Student: The target is an anti-sigma factor from Bacteroidota, possibly just one domain: MKEDYIYIIEEYLNNNLSSNERTKVEQLLKTDKDFSNKLYLTKDLNEKLSNRKTREFYLNLKKMSQT

The starting antibody Fv, with heavy (HC) and light (LC) chains each numbered sequentially, is: VH: EVQLVESGGGLVQPGGSLRLSCAASGFTINNYWIHWVRQAPGKGLEWIGEIIPDKDKINVHEKFKDRFTISVDKAKNSAYLQMNSLRAEDTAVYYCTRSGGGIALRGALDVWGQGTLVTVSS VL: DIQLTQSPSSLSASVGDRVTITCRASESIEKIIIDLLQWYQQKPGKAPKLLIYAADHLQSGVPSRFSGSGSGTDFTLTISSLQPEDFATYYCQQSYSGITFGQGTKLEIK

Co-folded model of the target and the binder:
């Protein structure tokens, strides 16, 4: 379940969902607090990791979710 | 090139046993789920079971649990279907096929072997 | 097991026709927001070929005249302009709970 949420969130943030799936995610964001909190956290972490990645590239061979 | 190749089919008497092999090339089977699916002549597709090599987990449909087992040899990049106590109704083309494990790719059988024929006849 | 019922069991159509095939599941096959429904094409003597996964995602290398739609229990495969090479049997398949296939739809081209 939680691993499945992470997959869906990453596909949403990367614009990889179908139009129907994107609509379902946007409704889920309104009705499922845990899902919305995970999406917000993932988005925030991705933004901060990308910024630090520019400055601290060498440390982070873990491409934990680099784009 | 991503490929699956089945082998080991043939003619077998009722009550006999047969071991089918599924050799993978162009990808590492540990990163995918491997499935066995059969098709009797002129009939539809029937799922037998799956192996999830990364988790050492095997799921065989209740219909086959007592007679069929699935295994993997990671070193040979191969999966196997052991069939015991064979019956005439087990006559079919047997396919191995793969899927990813993620929610959207789970059970999406994107690469199939050519199939191997098993004939169970007196 | 989740049962999948395809309709029709067979049909004949002409090159250029729009063809629809339906698949009904005995219970919902939606997990979170993803419908776990696939479509396959199988030609005589050949292994099945994946066309559509997750109800409406087109598999790489599959012509864009193929599309999937539906959600929950009711799904449709559409071929927008039938080609001679589309003569085949089509199967739906669910992966929500184990794997089951529909009984197949044989498409004959006039």
């Amino acid at each position: 379940m939680k691993e499945d949420y992470i997959y869906i969130i990453e596909e949403y943030l990367n614009n990889n969902l179908s139009s129907n799936e994107r609509t379902k995610v946007e409704q889920l964001l309104k009705t499922d607090k845990d899902f919305s909190n995970k999406l917000y956290l993932t988005k925030d972490l991705n933004e901060k990791l990308s910024n630090r990645k520019t400055r601290e590239f060498y440390l982070n061979l873990k491409k934990m979710s680099q784009t | 090139e991503v490929q699956l190749v089945e082998s080991g089919g043939g003619l077998v008497q009722p009550g006999g046993s047969l071991r089918l092999s599924c050799a993978a090339s162009g990808f590492t089977i540990n990163n995918y789920w491997i499935h066995w699916v059969r098709q009797a002549p002129g009939k539809g597709l029937e799922w037998i079971g799956e192996i999830i090599p990364d988790k050492d987990k095997i799921n065989v449909h209740e219909k086959f649990k007592d007679r069929f087992t699935i295994s993997v040899d990671k070193a040979k990049n191969s999966a196997y279907l052991q069939m015991n106590s064979l019956r005439a109704e087990d006559t079919a083309v047997y396919y191995c096929t793969r899927s990813g494990g993620g929610i959207a790719l789970r059970g999406a059988l994107d690469v199939w072997g050519q199939g191997t024929l098993v004939t169970v006849s007196s | 097991d989740i049962q999948l019922t395809q309709s029709p069991s067979s049909l004949s159509a002409s090159v250029g026709d729009r063809v629809t095939i339906t698949c009904r599941a005995s219970e919902s096959i939606e997990k979170i927001i993803i419908d776990l429904l696939q479509w396959y094409q199988q030609k005589p003597g050949k292994a099945p070929k994946l066309l559509i996964y997750a109800a409406d995602h087109l598999q790489s290398g599959v012509p864009s005249r193929f599309s999937g739609s539906g959600s929950g229990t009711d799904f449709t495969l559409t071929i927008s302009s039938l080609q001679p090479e589309d003569f085949a049997t089509y199967y739906c398949q669910q992966s929500y709970s184990g794997i089951t296939f529909g009984q197949g739809t044989k498409l004959e081209i006039k």

Tutor: All structures and binding outcomes here are computed predictions, not measurements.

Student: What do HC I103V, HC R106H and LC D56N do? I103 rests against target D4, Y7 and I8, R106 salt-bridges target D4, and D56 hydrogen-bonds target S18 near the like-charged E21.

Tutor: The modelled interface deteriorates, with no reliable pose. Histidine is shorter than arginine and mostly neutral, so it may forfeit the salt bridge.

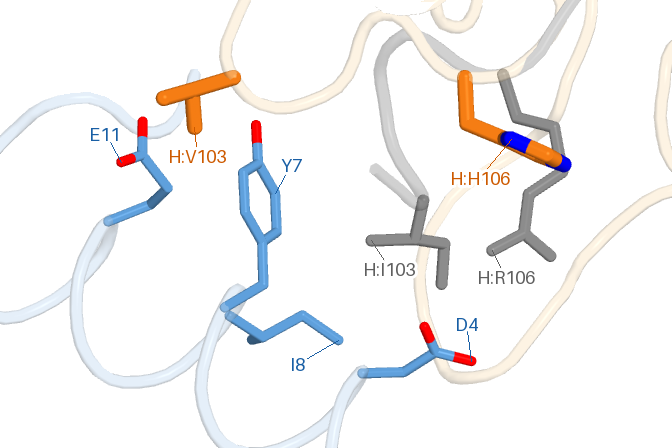
HC I103V and R106H overlaid on the incumbent's pose near target D4, Y7 and I8, with old side chains gray, new ones orange and target residues blue. These views use one predicted model apiece and draw its polar contacts as dashes; the text goes by what most predictions agree on, which may be fewer bonds.

Student: And LC I32Y, D35W and H57A? I32 touches target M1, D4, Y5 and I8, D35 salt-bridges target K24, and H57 hydrogen-bonds target E21.

Tutor: This mutant's modelled interface deteriorates, and its placement is uncertain. Removing polar partners while adding bulky rings plausibly spoils the fit.

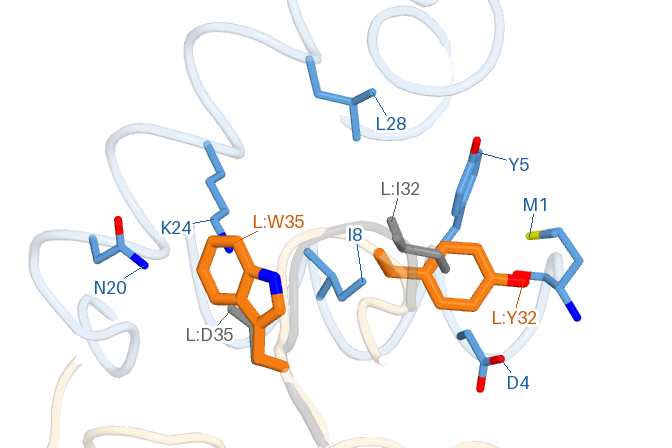
LC I32Y and D35W overlaid on the incumbent's pose near target Y5, I8 and K24.

Student: What about HC I103L with LC D56L, at the contacts with target D4, Y7, I8 and S18?

Tutor: The modelled interface deteriorates, leaving no dependable pose. Leucine branches differently from isoleucine and cannot make aspartate's hydrogen bond; either could matter.

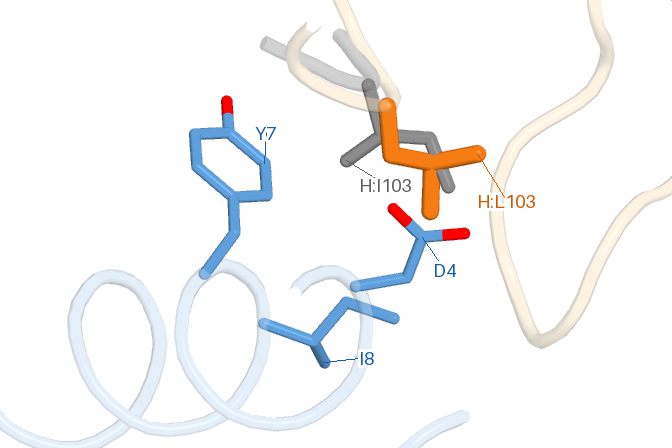
HC I103L beside target D4, Y7 and I8.

Student: LC I32D comes with I33F. Both isoleucines touch target I8, and I33 also meets target E21, K24 and V25.

Tutor: Here the modelled interface deteriorates, without a trustworthy pose. Aspartate would bring charge to a largely nonpolar patch, and phenylalanine may crowd it.

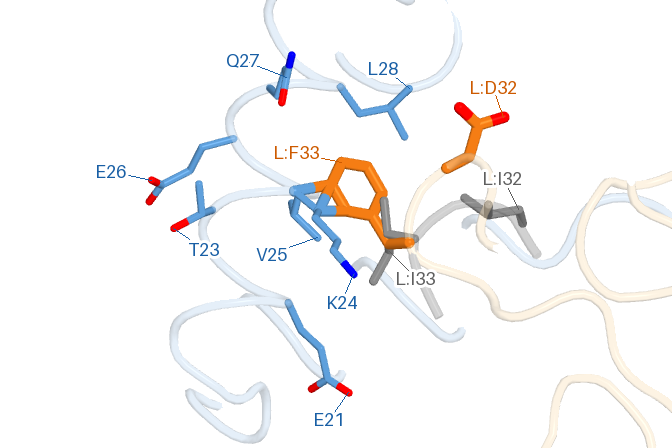
LC I33F and I32D, with target E21, K24 and V25.

Student: And LC K31R with I33Y? K31 only grazes target D4, while I33 lies against target I8, E21, K24 and V25.

Tutor: Again the modelled interface deteriorates, and the pose is unresolved. Tyrosine may be too large for this spot.

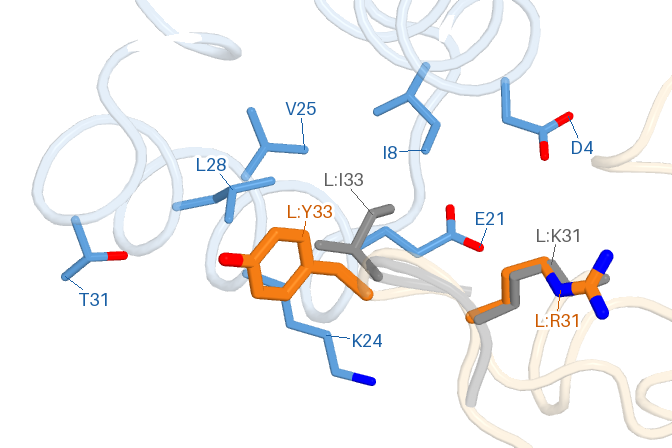
LC I33Y and K31R overlaid on the incumbent's pose near target D4, K24 and V25.

Student: How about HC I103R, LC I33V and LC D56N? Both isoleucines touch target I8, and D56 bonds to target S18.

Tutor: The modelled interface deteriorates. With no reliable pose, the cause is unclear, though arginine may suit the nonpolar contact poorly.

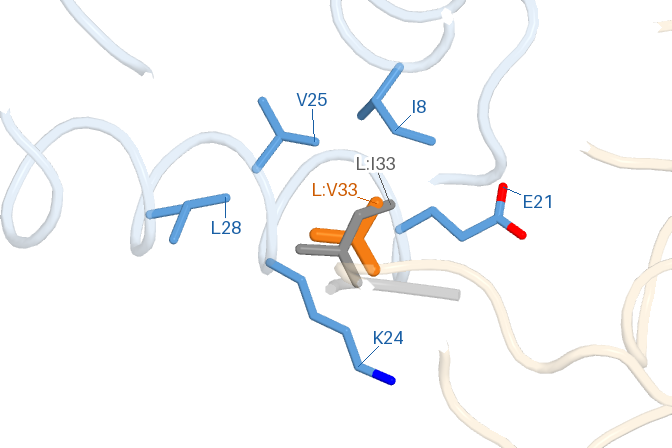
LC I33V near target I8, K24 and V25.

Student: Suppose HC I103L joins LC I33T, again changing isoleucines that touch target I8?

Tutor: That modelled interface deteriorates too, with no settled placement. Threonine's hydroxyl may be unwelcome beside target I8 and V25.

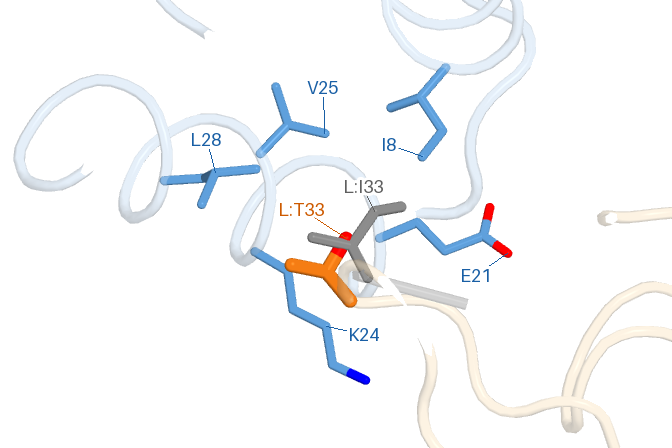
LC I33T overlaid on the incumbent's pose near target I8, K24 and V25.

Student: What about HC A104L with LC K31R? A104 touches target Y7, and K31 brushes target D4.

Tutor: The modelled interface improves greatly, making this the incumbent. L104 reaches target E11, N16 and L17, while R31 salt-bridges target D4. LC H57 gains target L17, though LC I34 loses target I8. Leucine's reach and arginine's charge pairing probably help, but their shares are unknown.

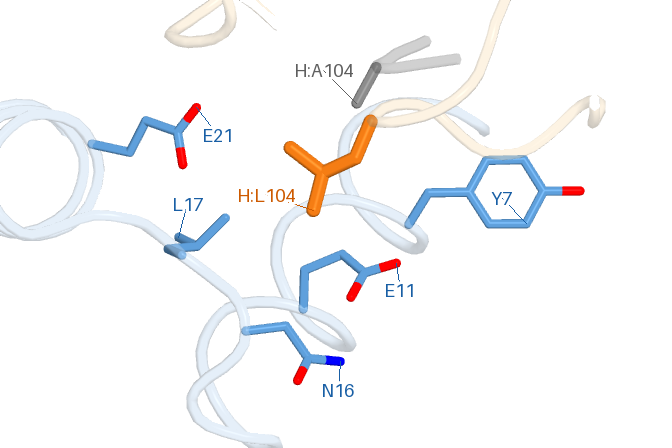
HC A104L among target Y7, E11, N16 and L17.

Student: From there, what about HC L104N and LC I32M? L104 meets target E11, N16 and L17; I32 meets target D4, Y5 and I8.

Tutor: The modelled interface deteriorates sharply, and no credible pose emerges. Polar asparagine may be a poor replacement for leucine against target L17.

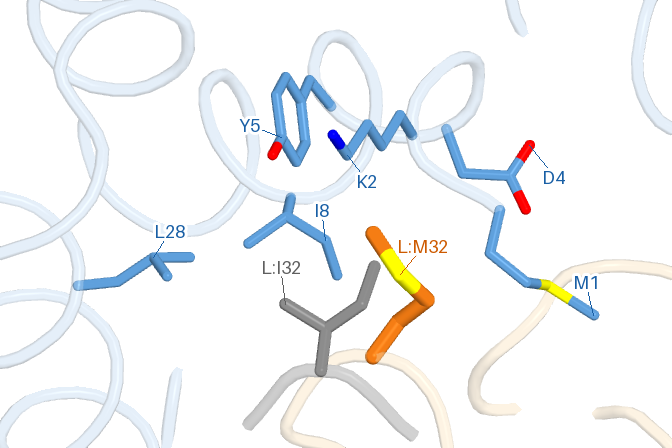
LC I32M near target D4, Y5 and I8.

Student: And HC L104K with LC I34M? L104 has those same partners, and I34 now touches target E21.

Tutor: The modelled interface deteriorates. Yet K104 salt-bridges target E11 and E21, hydrogen-bonds the target N16 backbone and touches target Y7, while M34 meets target Y7 and I8. Perhaps these gains cannot repay burying a charge and losing target L17.

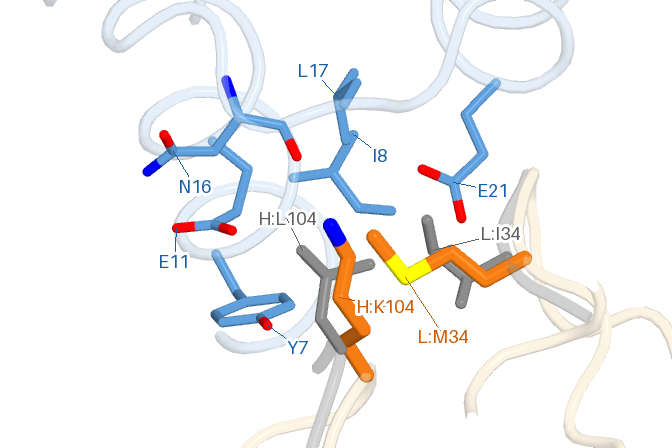
HC L104K and LC I34M among target Y7, I8, E11, N16 and E21.

Student: Consider LC I32M, D35F and D56E. I32 touches target D4, Y5 and I8, D35 pairs with target K24, and D56 with target S18.

Tutor: By a wide margin, the modelled interface deteriorates. M32 adds target F35 and E56 bonds to target S18 and N20, but LC F35 merely skims target K24. LC E30 and framework LC S71 also lose that lysine, so its stripped polar network is the likely cost.

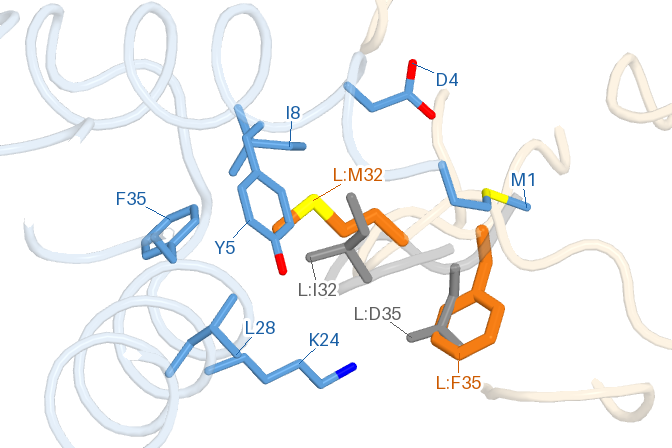
LC I32M and D35F near target Y5, I8, K24 and F35.

Student: And LC D35W with H57N? D35 salt-bridges target K24; H57 lies against target L17 and S18 and hydrogen-bonds target E21.

Tutor: The modelled interface deteriorates badly, with no dependable pose. Tryptophan cannot supply a countercharge, and asparagine offers less surface than histidine.

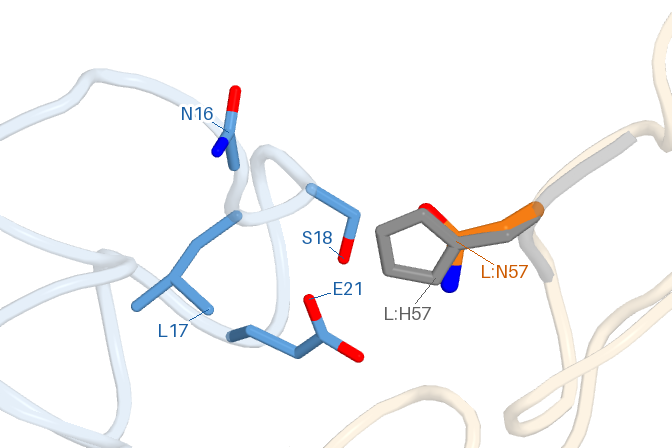
LC H57N overlaid on the incumbent's pose near target L17, S18 and E21.

Student: What of HC R106H, LC I32L and LC D56Y? R106 now just grazes target D4, I32 touches target D4, Y5 and I8, and D56 bonds to target S18.

Tutor: The modelled interface deteriorates steeply, leaving the placement uncertain. Tyrosine may crowd the target loop, or leucine may fit poorly.

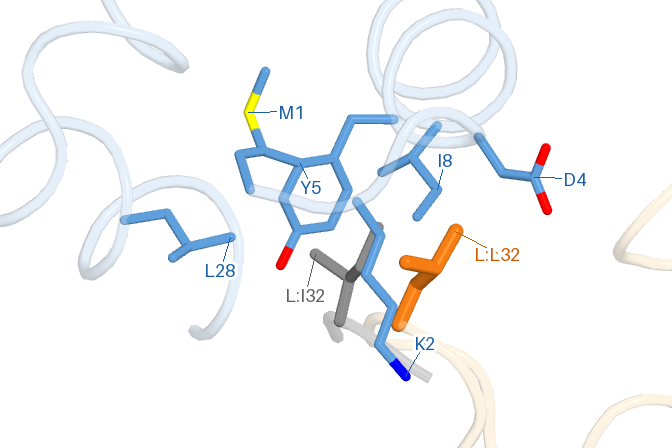
LC I32L near target D4, Y5 and I8.

Student: And LC I32V with I33V? I32 meets target D4, Y5 and I8; I33 meets target I8, E21, K24 and V25.

Tutor: The modelled interface improves, giving a new incumbent. V32 touches target M1, Y5 and I8, while V33 keeps target K24 and V25. Valine preserves isoleucine's branching with less bulk, perhaps easing the fit. I33V also appeared in a losing mutant, so context may matter.

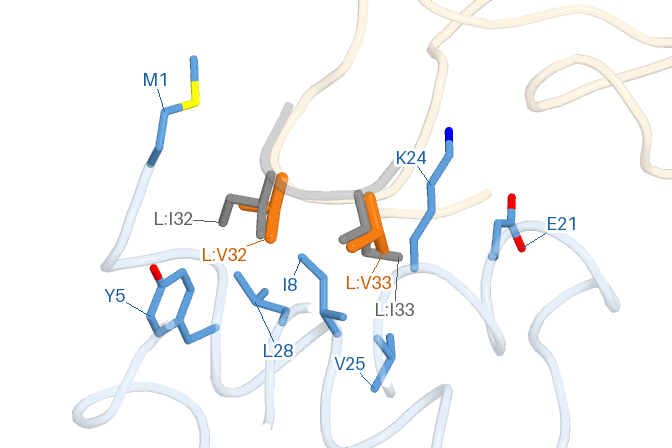
LC I32V and I33V among target M1, Y5, I8, K24 and V25.

Student: What about LC E30Y and D56T? E30 salt-bridges target K24, and D56 now hydrogen-bonds target S18 and N20.

Tutor: The modelled interface deteriorates severely, without a reliable pose. Losing either carboxylate could unsettle these polar anchors.

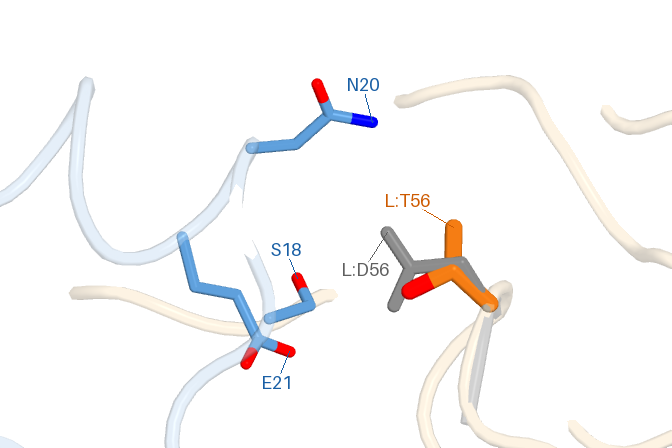
LC D56T overlaid on the incumbent's pose near target S18, N20 and E21.

Student: How do HC K57E, HC L105R and LC L36Y fare? None of the old residues steadily touches the target.

Tutor: The modelled interface improves, and this becomes the incumbent. The new residues make no steady contact either. HC I103 trades target I8 for E11, LC V33 gains target I8, and LC E30 adds packing against target K24. The loops may shift, but the contacts leave the gain unexplained.

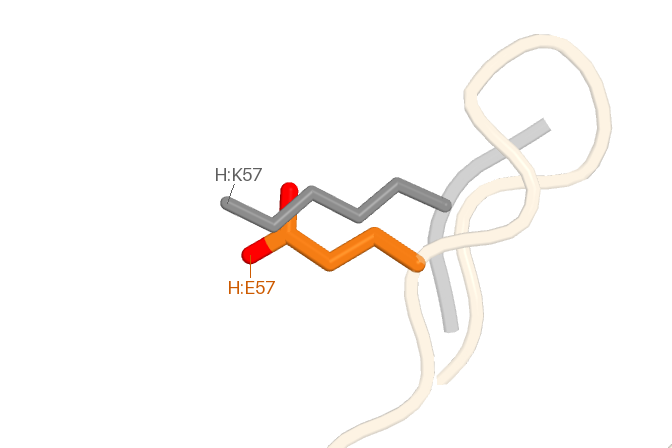
HC K57E, with no target residue close enough to draw.

Student: And HC G102R with LC Y96R? G102 has no lasting contact, and Y96 brushes target M1.

Tutor: The modelled interface is essentially unchanged, so the incumbent stays. R102 salt-bridges target E11, and R96 still only brushes target M1. An exposed salt bridge may gain little over contact with water.

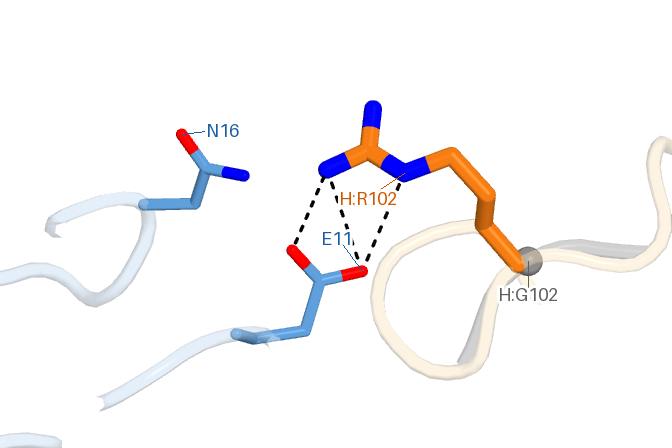
HC G102R near target E11 and N16.

Student: What about LC I34V and H57N? I34 touches target I8; H57 meets target L17, S18 and E21.

Tutor: The modelled interface deteriorates greatly. V34 has no steady contact, N57 keeps only the hydrogen bond to target E21, and HC L104 loses target N16. Lost packing is the likely cause.

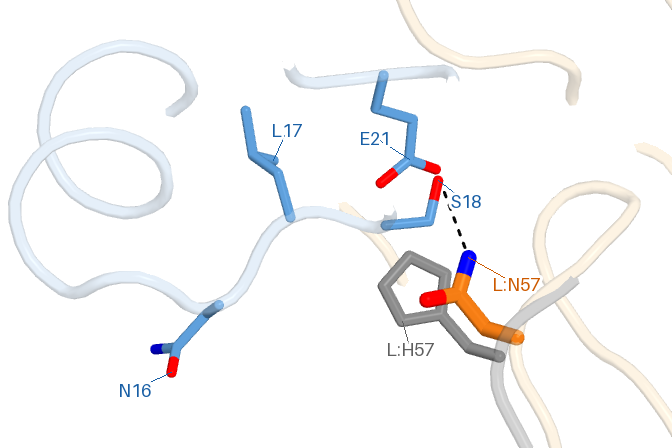
LC H57N near target L17, S18 and E21.

Student: Which design is best overall?

Tutor: The one carrying HC K57E, A104L and L105R with LC K31R, I32V, I33V and L36Y. Its modelled interface is confidently placed and improves greatly on the start: VH: EVQLVESGGGLVQPGGSLRLSCAASGFTINNYWIHWVRQAPGKGLEWIGEIIPDKDEINVHEKFKDRFTISVDKAKNSAYLQMNSLRAEDTAVYYCTRSGGGILRRGALDVWGQGTLVTVSS VL: DIQLTQSPSSLSASVGDRVTITCRASESIERVVIDYLQWYQQKPGKAPKLLIYAADHLQSGVPSRFSGSGSGTDFTLTISSLQPEDFATYYCQQSYSGITFGQGTKLEIK

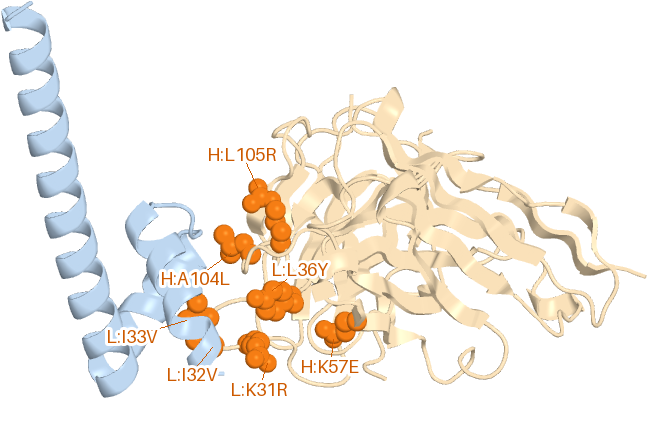
The final complex, with target pale blue, binder pale orange and changed side chains as orange spheres.

Student: What does this target want from a binder?

Tutor: The predictions favor compact, branched nonpolar residues: LC V32, V33 and I34 around target I8, and HC I103 against target Y7. They favor leucine at HC 104 reaching target L17, arginine at LC 31 for target E3 and D4, and acidic LC E30 and D35 with S71 around target K24. LC H57 and D56 are best kept beside target L17 and S18, despite D56's proximity to target E21.

They disfavor aromatics at LC 32, 33 and 35, polar replacements at HC 104, and trading packing for extra salt bridges. Every mutant combines substitutions, so these preferences remain inferences.